# Substitutions in a nanobody against SecB

The target is the protein-export protein SecB from Alphaproteobacteria.

Target sequence: MSDDPDMQTDNATNISGADTSEDAGPFLIIAQYIKDLSFENPRGMEALSAIQQNPDVSVDVRTNAQPLGEDGLFEVSVFIRAEATLEDVPVFIVELTYSGIVQVSGVQEEEVKPIVLIEGPRHLFPFARAIVSNAVRDGGFPPLMINPIDFSALFIEQHVDSDGSDI

Starting nanobody, numbered sequentially along the chain: QVQLVESGGGLVQAGGSLRLSCAASGSLSGIISMGWYRQAPGKQRELVAAIYSGRYILYADSVKGRFTLSRDNAKNTVYLQMNSLKPEDTAVYYCNVLLRGRYWGQGTQVTVSS

Predicted structure:
């Protein structure tokens, strides 16, 4: 078998069978990874007492995309910060930057930004929310379940001017 | 595997209005966008308006304020309300769905007379 990556897993189909542009799709996630993860439990053993007092939990989610120098390639990131507080004192803090390499093709230039910043985070977020939930549980707290997010609404909030311009 | 049926084109005087309709059927899971493109004779097909993930609507600069895209989710149908039509809006209008690739309707002619 040749060293062509497209042939490594499946069949003996001729590589010159050139339908890759037709099958590639407009949006692919090539890779995903934790770019940064931190968890702090500043109170240690005192956290058991704080759990019983039902601390307030706040969650902030942000999205970003950065061109990677090649046409149609972007690093898309979902940033999640969750902080539990009791009377304004931190009980735990978790921060995650979860990223993916996204290939966009077959679309017009003005479509790229909404596709990358809506579809990218929408596909990454289930993994990101699971990582945060597990980090909180491993930190000795009940698992944090982040509610679903409408990433088209988040895109409008974070990446579109107030007059409706997205560039 | 995706079928698109456009309707609502025709001949109209400048300043008039038309409403285009596109009904989508088939394997519609995972739609990235739905909307309208147009192609005038001798020109490339260009975006008119598209809705992304059912909420964010992108308009071409040339149609902002005159055209309105809307969607009936229950019927998988998008509508393009075209007001204040100009002769330069004359084109074949194509419904488009972006999914694993681009799927096109057969097109509907819009002609705006001066």
């Amino acid at each position: 078998m040749s060293d062509d990556p497209d042939m490594q897993t499946d069949n003996a189909t001729n590589i010159s069978g050139a339908d890759t542009s037709e099958d590639a799709g407009p949006f692919l996630i090539i890779a995903q990874y934790i770019k940064d993860l931190s968890f702090e439990n500043p109170r240690g053993m005192e956290a058991l007492s704080a759990i019983q007092q039902n601390p307030d939990v706040s969650v902030d989610v942000r999205t970003n995309a950065q061109p990677l120098g090649e046409d149609g390639l972007f690093e898309v990131s979902v940033f999640i910060r969750a902080e539990a507080t009791l009377e304004d004192v931190p009980v735990f803090i978790v921060e995650l930057t979860y990223s993916g390499i996204v290939q966009v093709s077959g679309v017009q230039e003005e479509e790229v930004k909404p596709i990358v910043l809506i579809e990218g985070p929408r596909h990454l977020f289930p993994f990101a929310r699971a990582i945060v939930s597990n980090a909180v549980r491993d930190g000795g707290f009940p698992p944090l379940m982040i509610n679903p997010i409408d990433f088209s609404a988040l895109f409008i909030e974070q990446h579109v001017d107030s007059d409706g311009s997205d560039i | 595997q995706v079928q698109l049926v456009e309707s609502g084109g025709g001949l109209v005087q400048a300043g008039g209005s038309l409403r285009l309709s596109c009904a989508a059927s088939g394997s519609l899971s995972g739609i990235i966008s739905m909307g309208w493109y147009r192609q005038a004779p001798g020109k490339q097909r260009e975006l008119v308006a598209a809705i992304y993930s059912g909420r964010y609507i992108l308009y071409a600069d040339s149609v902002k304020g005159r055209f309105t895209l809307s969607r009936d989710n229950a019927k998988n149908t998008v509508y393009l309300q075209m007001n204040s039509l100009k002769p330069e809006d004359t084109a074949v209008y194509y419904c488009n769905v972006l999914l694993r690739g681009r799927y096109w309707g057969q097109g509907t002619q819009v002609t705006v007379s001066s």

All structures and binding outcomes here are computed predictions, not measurements.

## Arg55→Tyr and Leu58→Asn

How does the starting nanobody respond to these CDR2 substitutions? Predicted affinity is far lower, so the start remains the working design. Arg55 forms a salt bridge with target Asp150 and rests against target Ser152, Ala153 and Ile156, while Leu58 lies against target Glu110 and Glu111. The variant has no reliable pose, and neither substitution can be singled out.

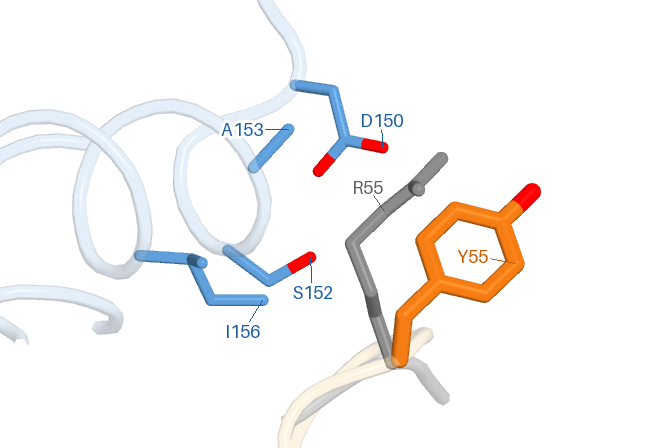
Arg55→Tyr overlaid on the earlier pose near target Asp150, Ser152, Ala153 and Ile156, with the old side chain gray, the new one orange and target residues blue. Throughout, dashed lines are the polar contacts of just the one model drawn; the text counts only contacts that most of the models share.

## Ile32→Leu and Arg100→Leu

What does leucine do at these CDR1 and CDR3 positions? It gives much lower predicted affinity. Leu32 keeps isoleucine's contact with target Glu119 but trades target Ile115 for Pro26, while position 100 only grazes the target either way. The nanobody shifts, and its Arg55 leaves target Ile156. Isoleucine's branching may fit the helix better, though it is not tested separately.

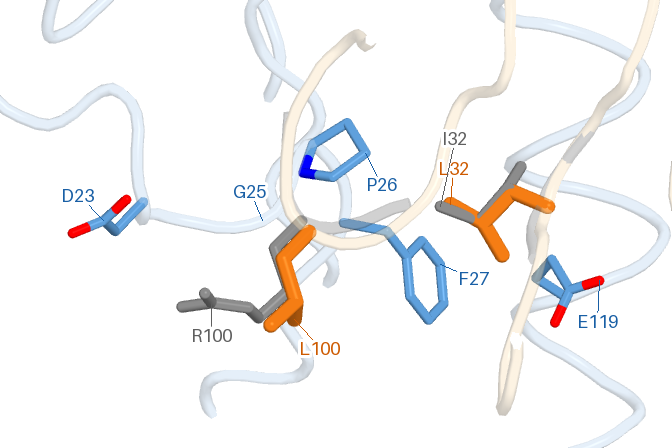
Ile32→Leu and Arg100→Leu near target Pro26 and Glu119, with the old binder overlaid on the new pose.

## Leu58→Tyr

What happens with an aromatic ring at this CDR2 position? Predicted affinity is about the same, and the working design keeps leucine. Tyr58 holds target Glu110 but loses Glu111, which the binder's Leu47 picks up as the pose moves. Other gains and losses appear to balance.

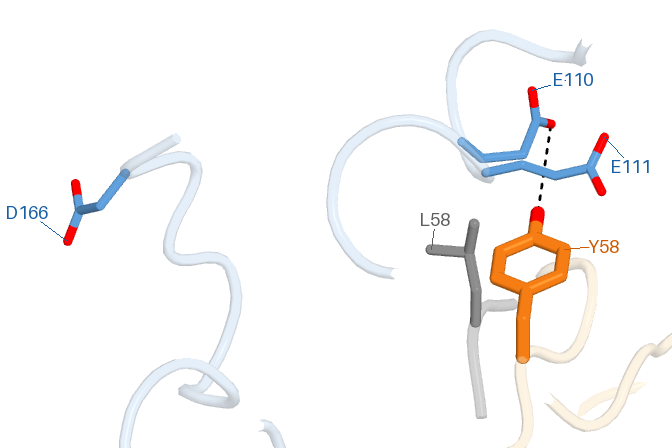
Leu58→Tyr beside target Glu110 and Glu111.

## Tyr52→Leu and Leu98→Ile

How do these aliphatic replacements in CDR2 and CDR3 fare? Predicted affinity is far lower. Tyr52 hydrogen-bonds to target Glu111 and covers target Pro114 and Ile115, while Leu98 meets target Pro26. No dependable pose emerges for the variant. Losing tyrosine's ring and hydroxyl is a plausible cause, but Ile98 may contribute.

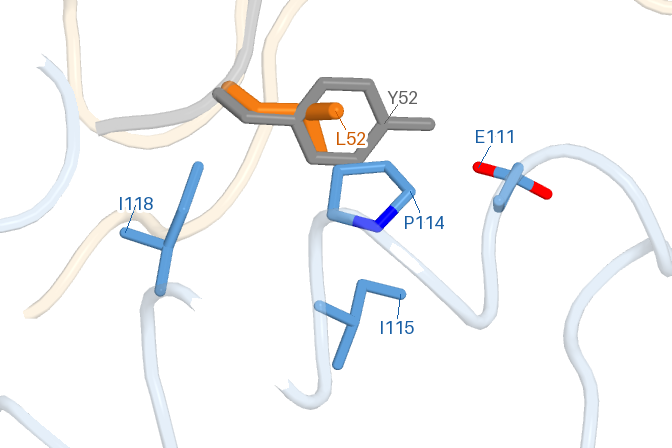
Tyr52→Leu overlaid on the earlier pose near target Glu111, Pro114 and Ile115.

## Leu58→Ile and Gly101→Phe

What follows from isoleucine in CDR2 and phenylalanine in CDR3? The variant has much lower predicted affinity. Ile58 retains target Glu110 and Glu111 in a shifted pose, and position 101 goes from brushing target Pro26 to brushing Glu22. These contacts do not explain the loss.

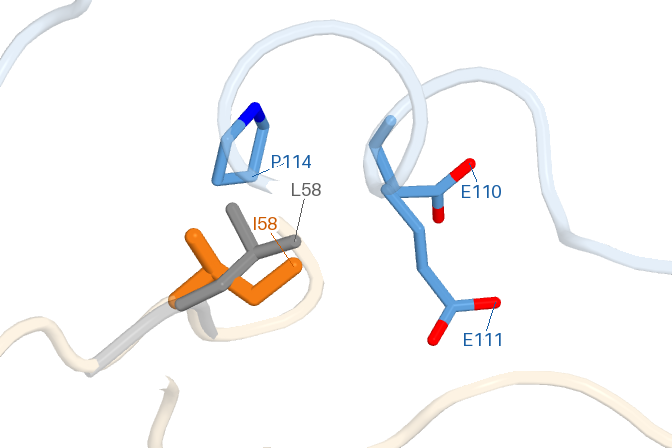
Leu58→Ile near target Glu110 and Glu111, with the old binder overlaid on the new pose.

## Ser53→Ala and Arg102→Leu

What comes of making these CDR2 and CDR3 residues nonpolar? Predicted affinity is lower. Ser53's hydrogen bond to target Glu119 and Arg102's salt bridge with target Glu111 both vanish, and the replacements hardly reach the target. The pose moves, and new packing by the binder's Leu47 and Leu98 apparently fails to compensate.

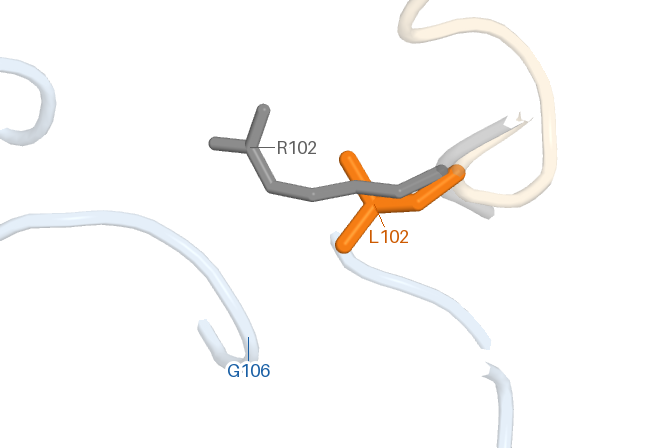
Arg102→Leu near target Gly106, with the old binder overlaid on the new pose.

## Tyr52→Gln and Tyr56→Lys

How does CDR2 fare with flexible polar chains replacing two tyrosines? Its predicted affinity is far lower. Besides Tyr52's contacts, this pair gives up Tyr56, which sits on target Pro114, Phe155, Ile156 and Val160 and hydrogen-bonds to target Asp166. The variant cannot be placed with confidence. Glutamine and lysine probably cover this hydrophobic surface poorly.

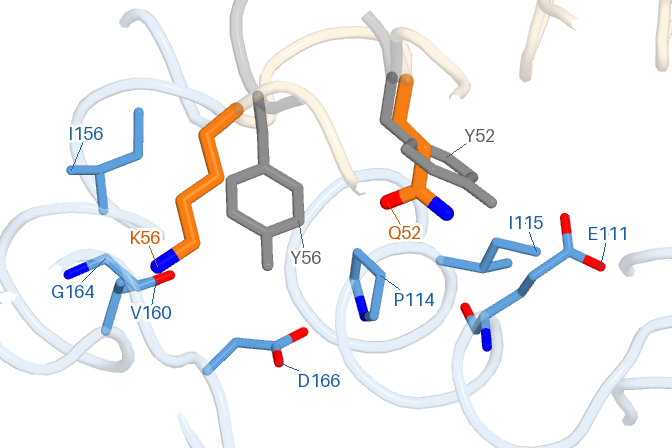
Tyr52→Gln and Tyr56→Lys overlaid on the earlier pose near target Glu111, Pro114, Ile156 and Asp166.

## Leu58→Arg

What does a positive charge do at this CDR2 position? This substitution alone makes predicted affinity far lower. Arg58 packs against target Glu110 and hydrogen-bonds to its backbone, but loses Glu111 and forms no salt bridge with either. The pose shifts, and the binder's Arg55 leaves target Ser152. Since tyrosine is tolerated, the difficulty may be charge or flexibility more than bulk.

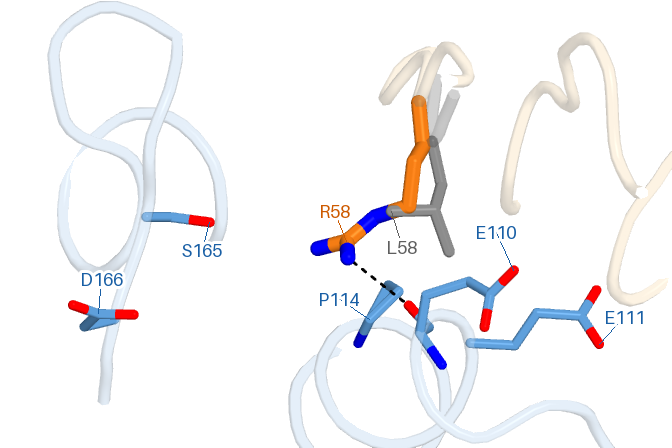
Leu58→Arg beside target Glu110 and Glu111.

## Leu58→Ile and Leu99→Arg

How does Ile58 perform with an arginine in CDR3? Predicted affinity is lower than the working design's. Ile58 now only skims target Glu110 and Pro114, and position 99 stays marginal at target Pro26. As the nanobody moves, its framework Arg45 loses a backbone hydrogen bond to target Gln108, which Tyr37 now touches. Both Ile58 variants lose ground, suggesting a poorer fit, though neither isolates it.

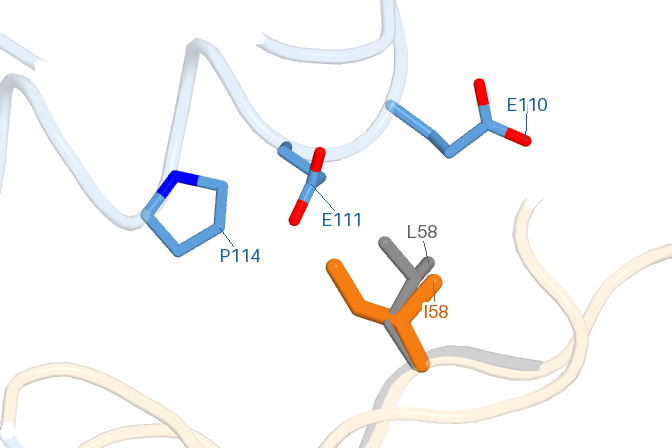
Leu58→Ile near target Glu110 and Pro114, with the old binder overlaid on the new pose.

## Arg55→Ser and Gly101→Ala

What is the effect of serine in CDR2 and alanine in CDR3? Predicted affinity is higher, and this variant becomes the working design. Position 55 gives up its salt bridge with target Asp150 and its packing, and instead hydrogen-bonds to target Ser152 through both backbone and side chain. Ala101, like glycine, only brushes target Pro26. A short polar residue may let CDR2 settle against the helix in the shifted pose, although Ala101 could share the credit.

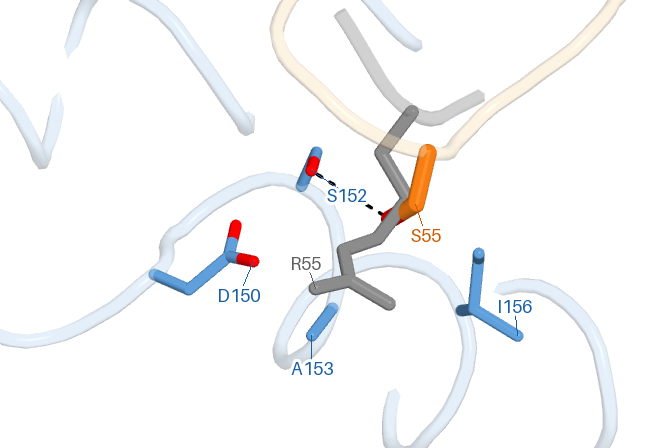
Arg55→Ser near target Asp150, Ser152, Ala153 and Ile156.

## Gly54→Glu

What happens when this CDR2 glycine gains an acidic side chain? Predicted affinity is higher again, and Glu54 joins the working design. It keeps glycine's backbone hydrogen bond to target Ser152 and adds packing against target Asp150, while the binder's Tyr52 loses target Pro114. Two acids would ordinarily repel, so the benefit may come from the added contact surface.

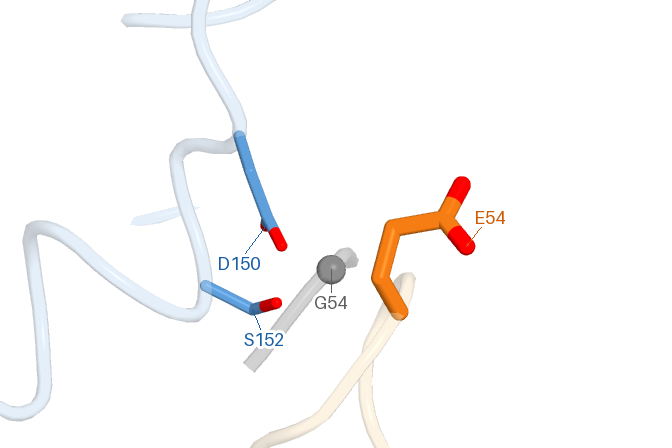
Gly54→Glu beside target Asp150 and Ser152.

## Glu54→Asn and Tyr56→Leu

How do two smaller CDR2 side chains compare? They leave predicted affinity far lower. In the working design, Glu54 meets target Asp150 and Ser152, and Tyr56 spans target Pro114, Ile118, Phe155, Ile156 and Val160. The variant's pose is uncertain. Leucine may be too small for that patch, although Asn54 could also matter.

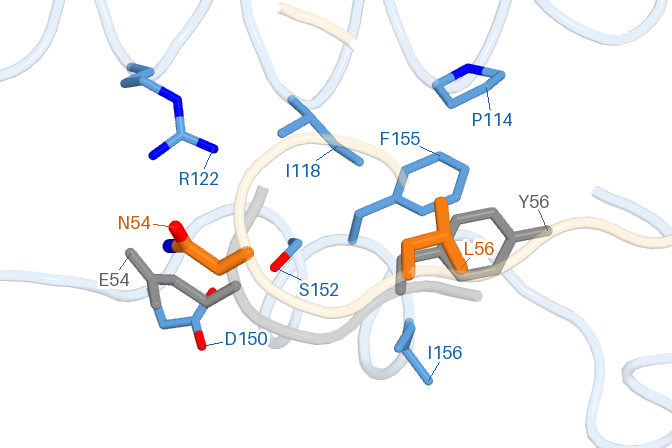
Glu54→Asn and Tyr56→Leu near target Pro114, Asp150, Ser152, Phe155 and Ile156.

## Leu58→Tyr and Leu99→Tyr

What do added tyrosines in CDR2 and CDR3 bring? Predicted affinity is essentially unchanged, and neither is carried forward. Tyr58 again cedes target Glu111 to the binder's Leu47, while Tyr99 scarcely reaches target Pro26. The binder's Ser55 gains a hydrogen bond to the backbone of target Ala153 as Arg102 loses one to target Gly106, perhaps an even trade.

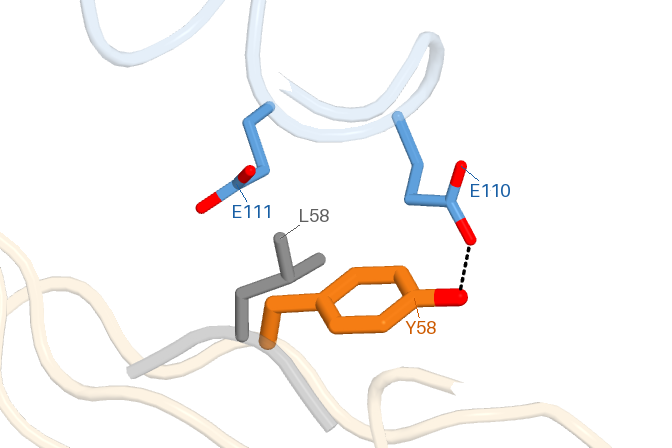
Leu58→Tyr beside target Glu110 and Glu111.

## Ser55→Gly and Arg100→Asp

How does the design take glycine in CDR2 and a charge reversal in CDR3? The pair has lower predicted affinity. Gly55 keeps only the backbone bond to target Ser152, and Asp100 remains peripheral, near target Gly25 and Pro26. In the altered pose, the binder's Glu54 also loses its bond to Ser152, though Ser53 gains bonds to target Glu119 and Arg122. The Ser55 hydroxyl may help anchor the loop, but Asp100 is not ruled out.

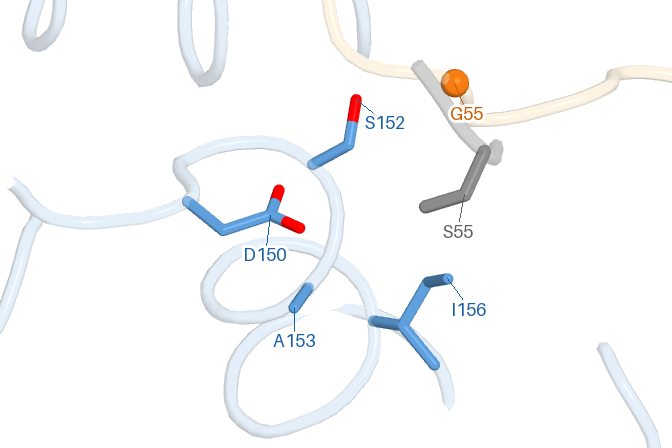
Ser55→Gly near target Asp150, Ser152 and Ala153.

## Ser53→Gly and Arg102→Asn

What results from shortening these CDR2 and CDR3 residues? Predicted affinity is higher, and both substitutions enter the working design. Position 53 only grazes target Ile118 and Ser152, before and after. Asn102 loses arginine's salt bridge with target Glu111 but keeps its hydrogen bond to the backbone of target Gly106, which leucine's side chain could not make. The pose adjusts, bringing the binder's Leu98 against target Val107. Either substitution might permit this closer fit.

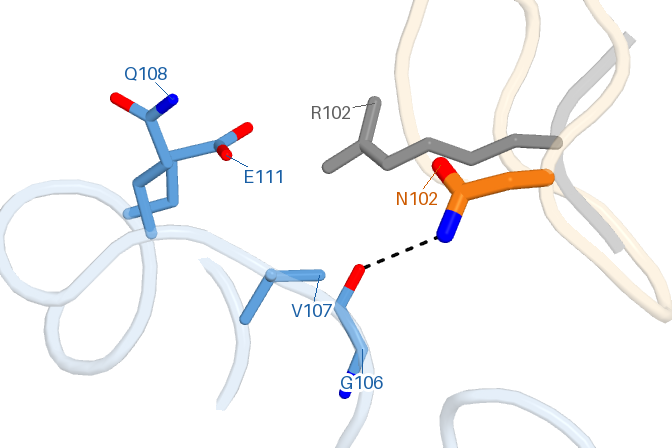
Arg102→Asn near target Gly106, Val107 and Glu111.

## Ile32→Glu and Tyr52→Val

How do glutamate in CDR1 and valine in CDR2 fare? Predicted affinity is lower, and the working design stands. Glu32 makes no lasting contact where isoleucine lay against target Ile115 and Glu119, perhaps repelled by the latter. Val52 touches target Pro114 and Ile118 but loses Ile115 and the hydrogen bond to Glu111. The nanobody shifts, losing both framework backbone bonds to target Gln108 despite new contacts elsewhere.

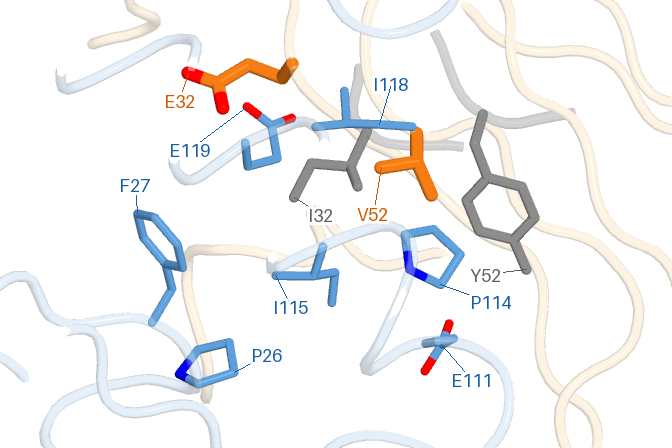
Ile32→Glu and Tyr52→Val near target Glu111, Pro114, Ile115, Ile118 and Glu119.

## What the predictions favor against SecB

The best design carries Ser53→Gly, Gly54→Glu, Arg55→Ser, Gly101→Ala and Arg102→Asn. Its modelled interface is confident, and its predicted affinity is far higher than the start's.

Final sequence: QVQLVESGGGLVQAGGSLRLSCAASGSLSGIISMGWYRQAPGKQRELVAAIYGESYILYADSVKGRFTLSRDNAKNTVYLQMNSLKPEDTAVYYCNVLLRANYWGQGTQVTVSS

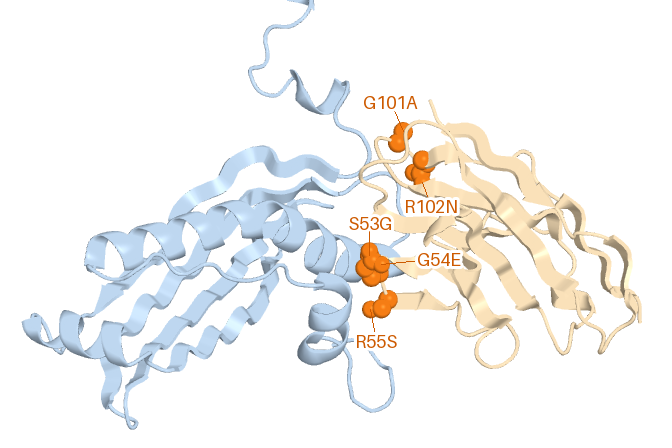
The final complex, with the target pale blue, the binder pale orange and side chains that differ from the start as orange spheres.

The predictions favor two tyrosines against the target's helices: binder Tyr52 bonding to target Glu111 over Pro114 and Ile115, and Tyr56 covering the hydrophobic patch around target Phe155 and Ile156. Binder Ile32 and Leu98 add nonpolar packing at target Ile115 and at Pro26 and Val107, respectively. Position 58 takes leucine or tyrosine. Framework Tyr37 bonds to target Glu111, while Arg45 and Leu47 hold target Gln108 through their backbones.

Around this core, the favored binder has glutamate at 54, small residues at 53 and 101, and short hydrogen-bonding side chains at 55 and 102, facing target Ser152 and Gly106.

The predictions argue against arginine at 58 and, on evidence from paired substitutions only, against isoleucine there or replacing Ile32, Tyr52 or Tyr56. Although this target surface is acidic, adding positive charge is no dependable route to higher predicted affinity: the best design gives up both starting salt bridges.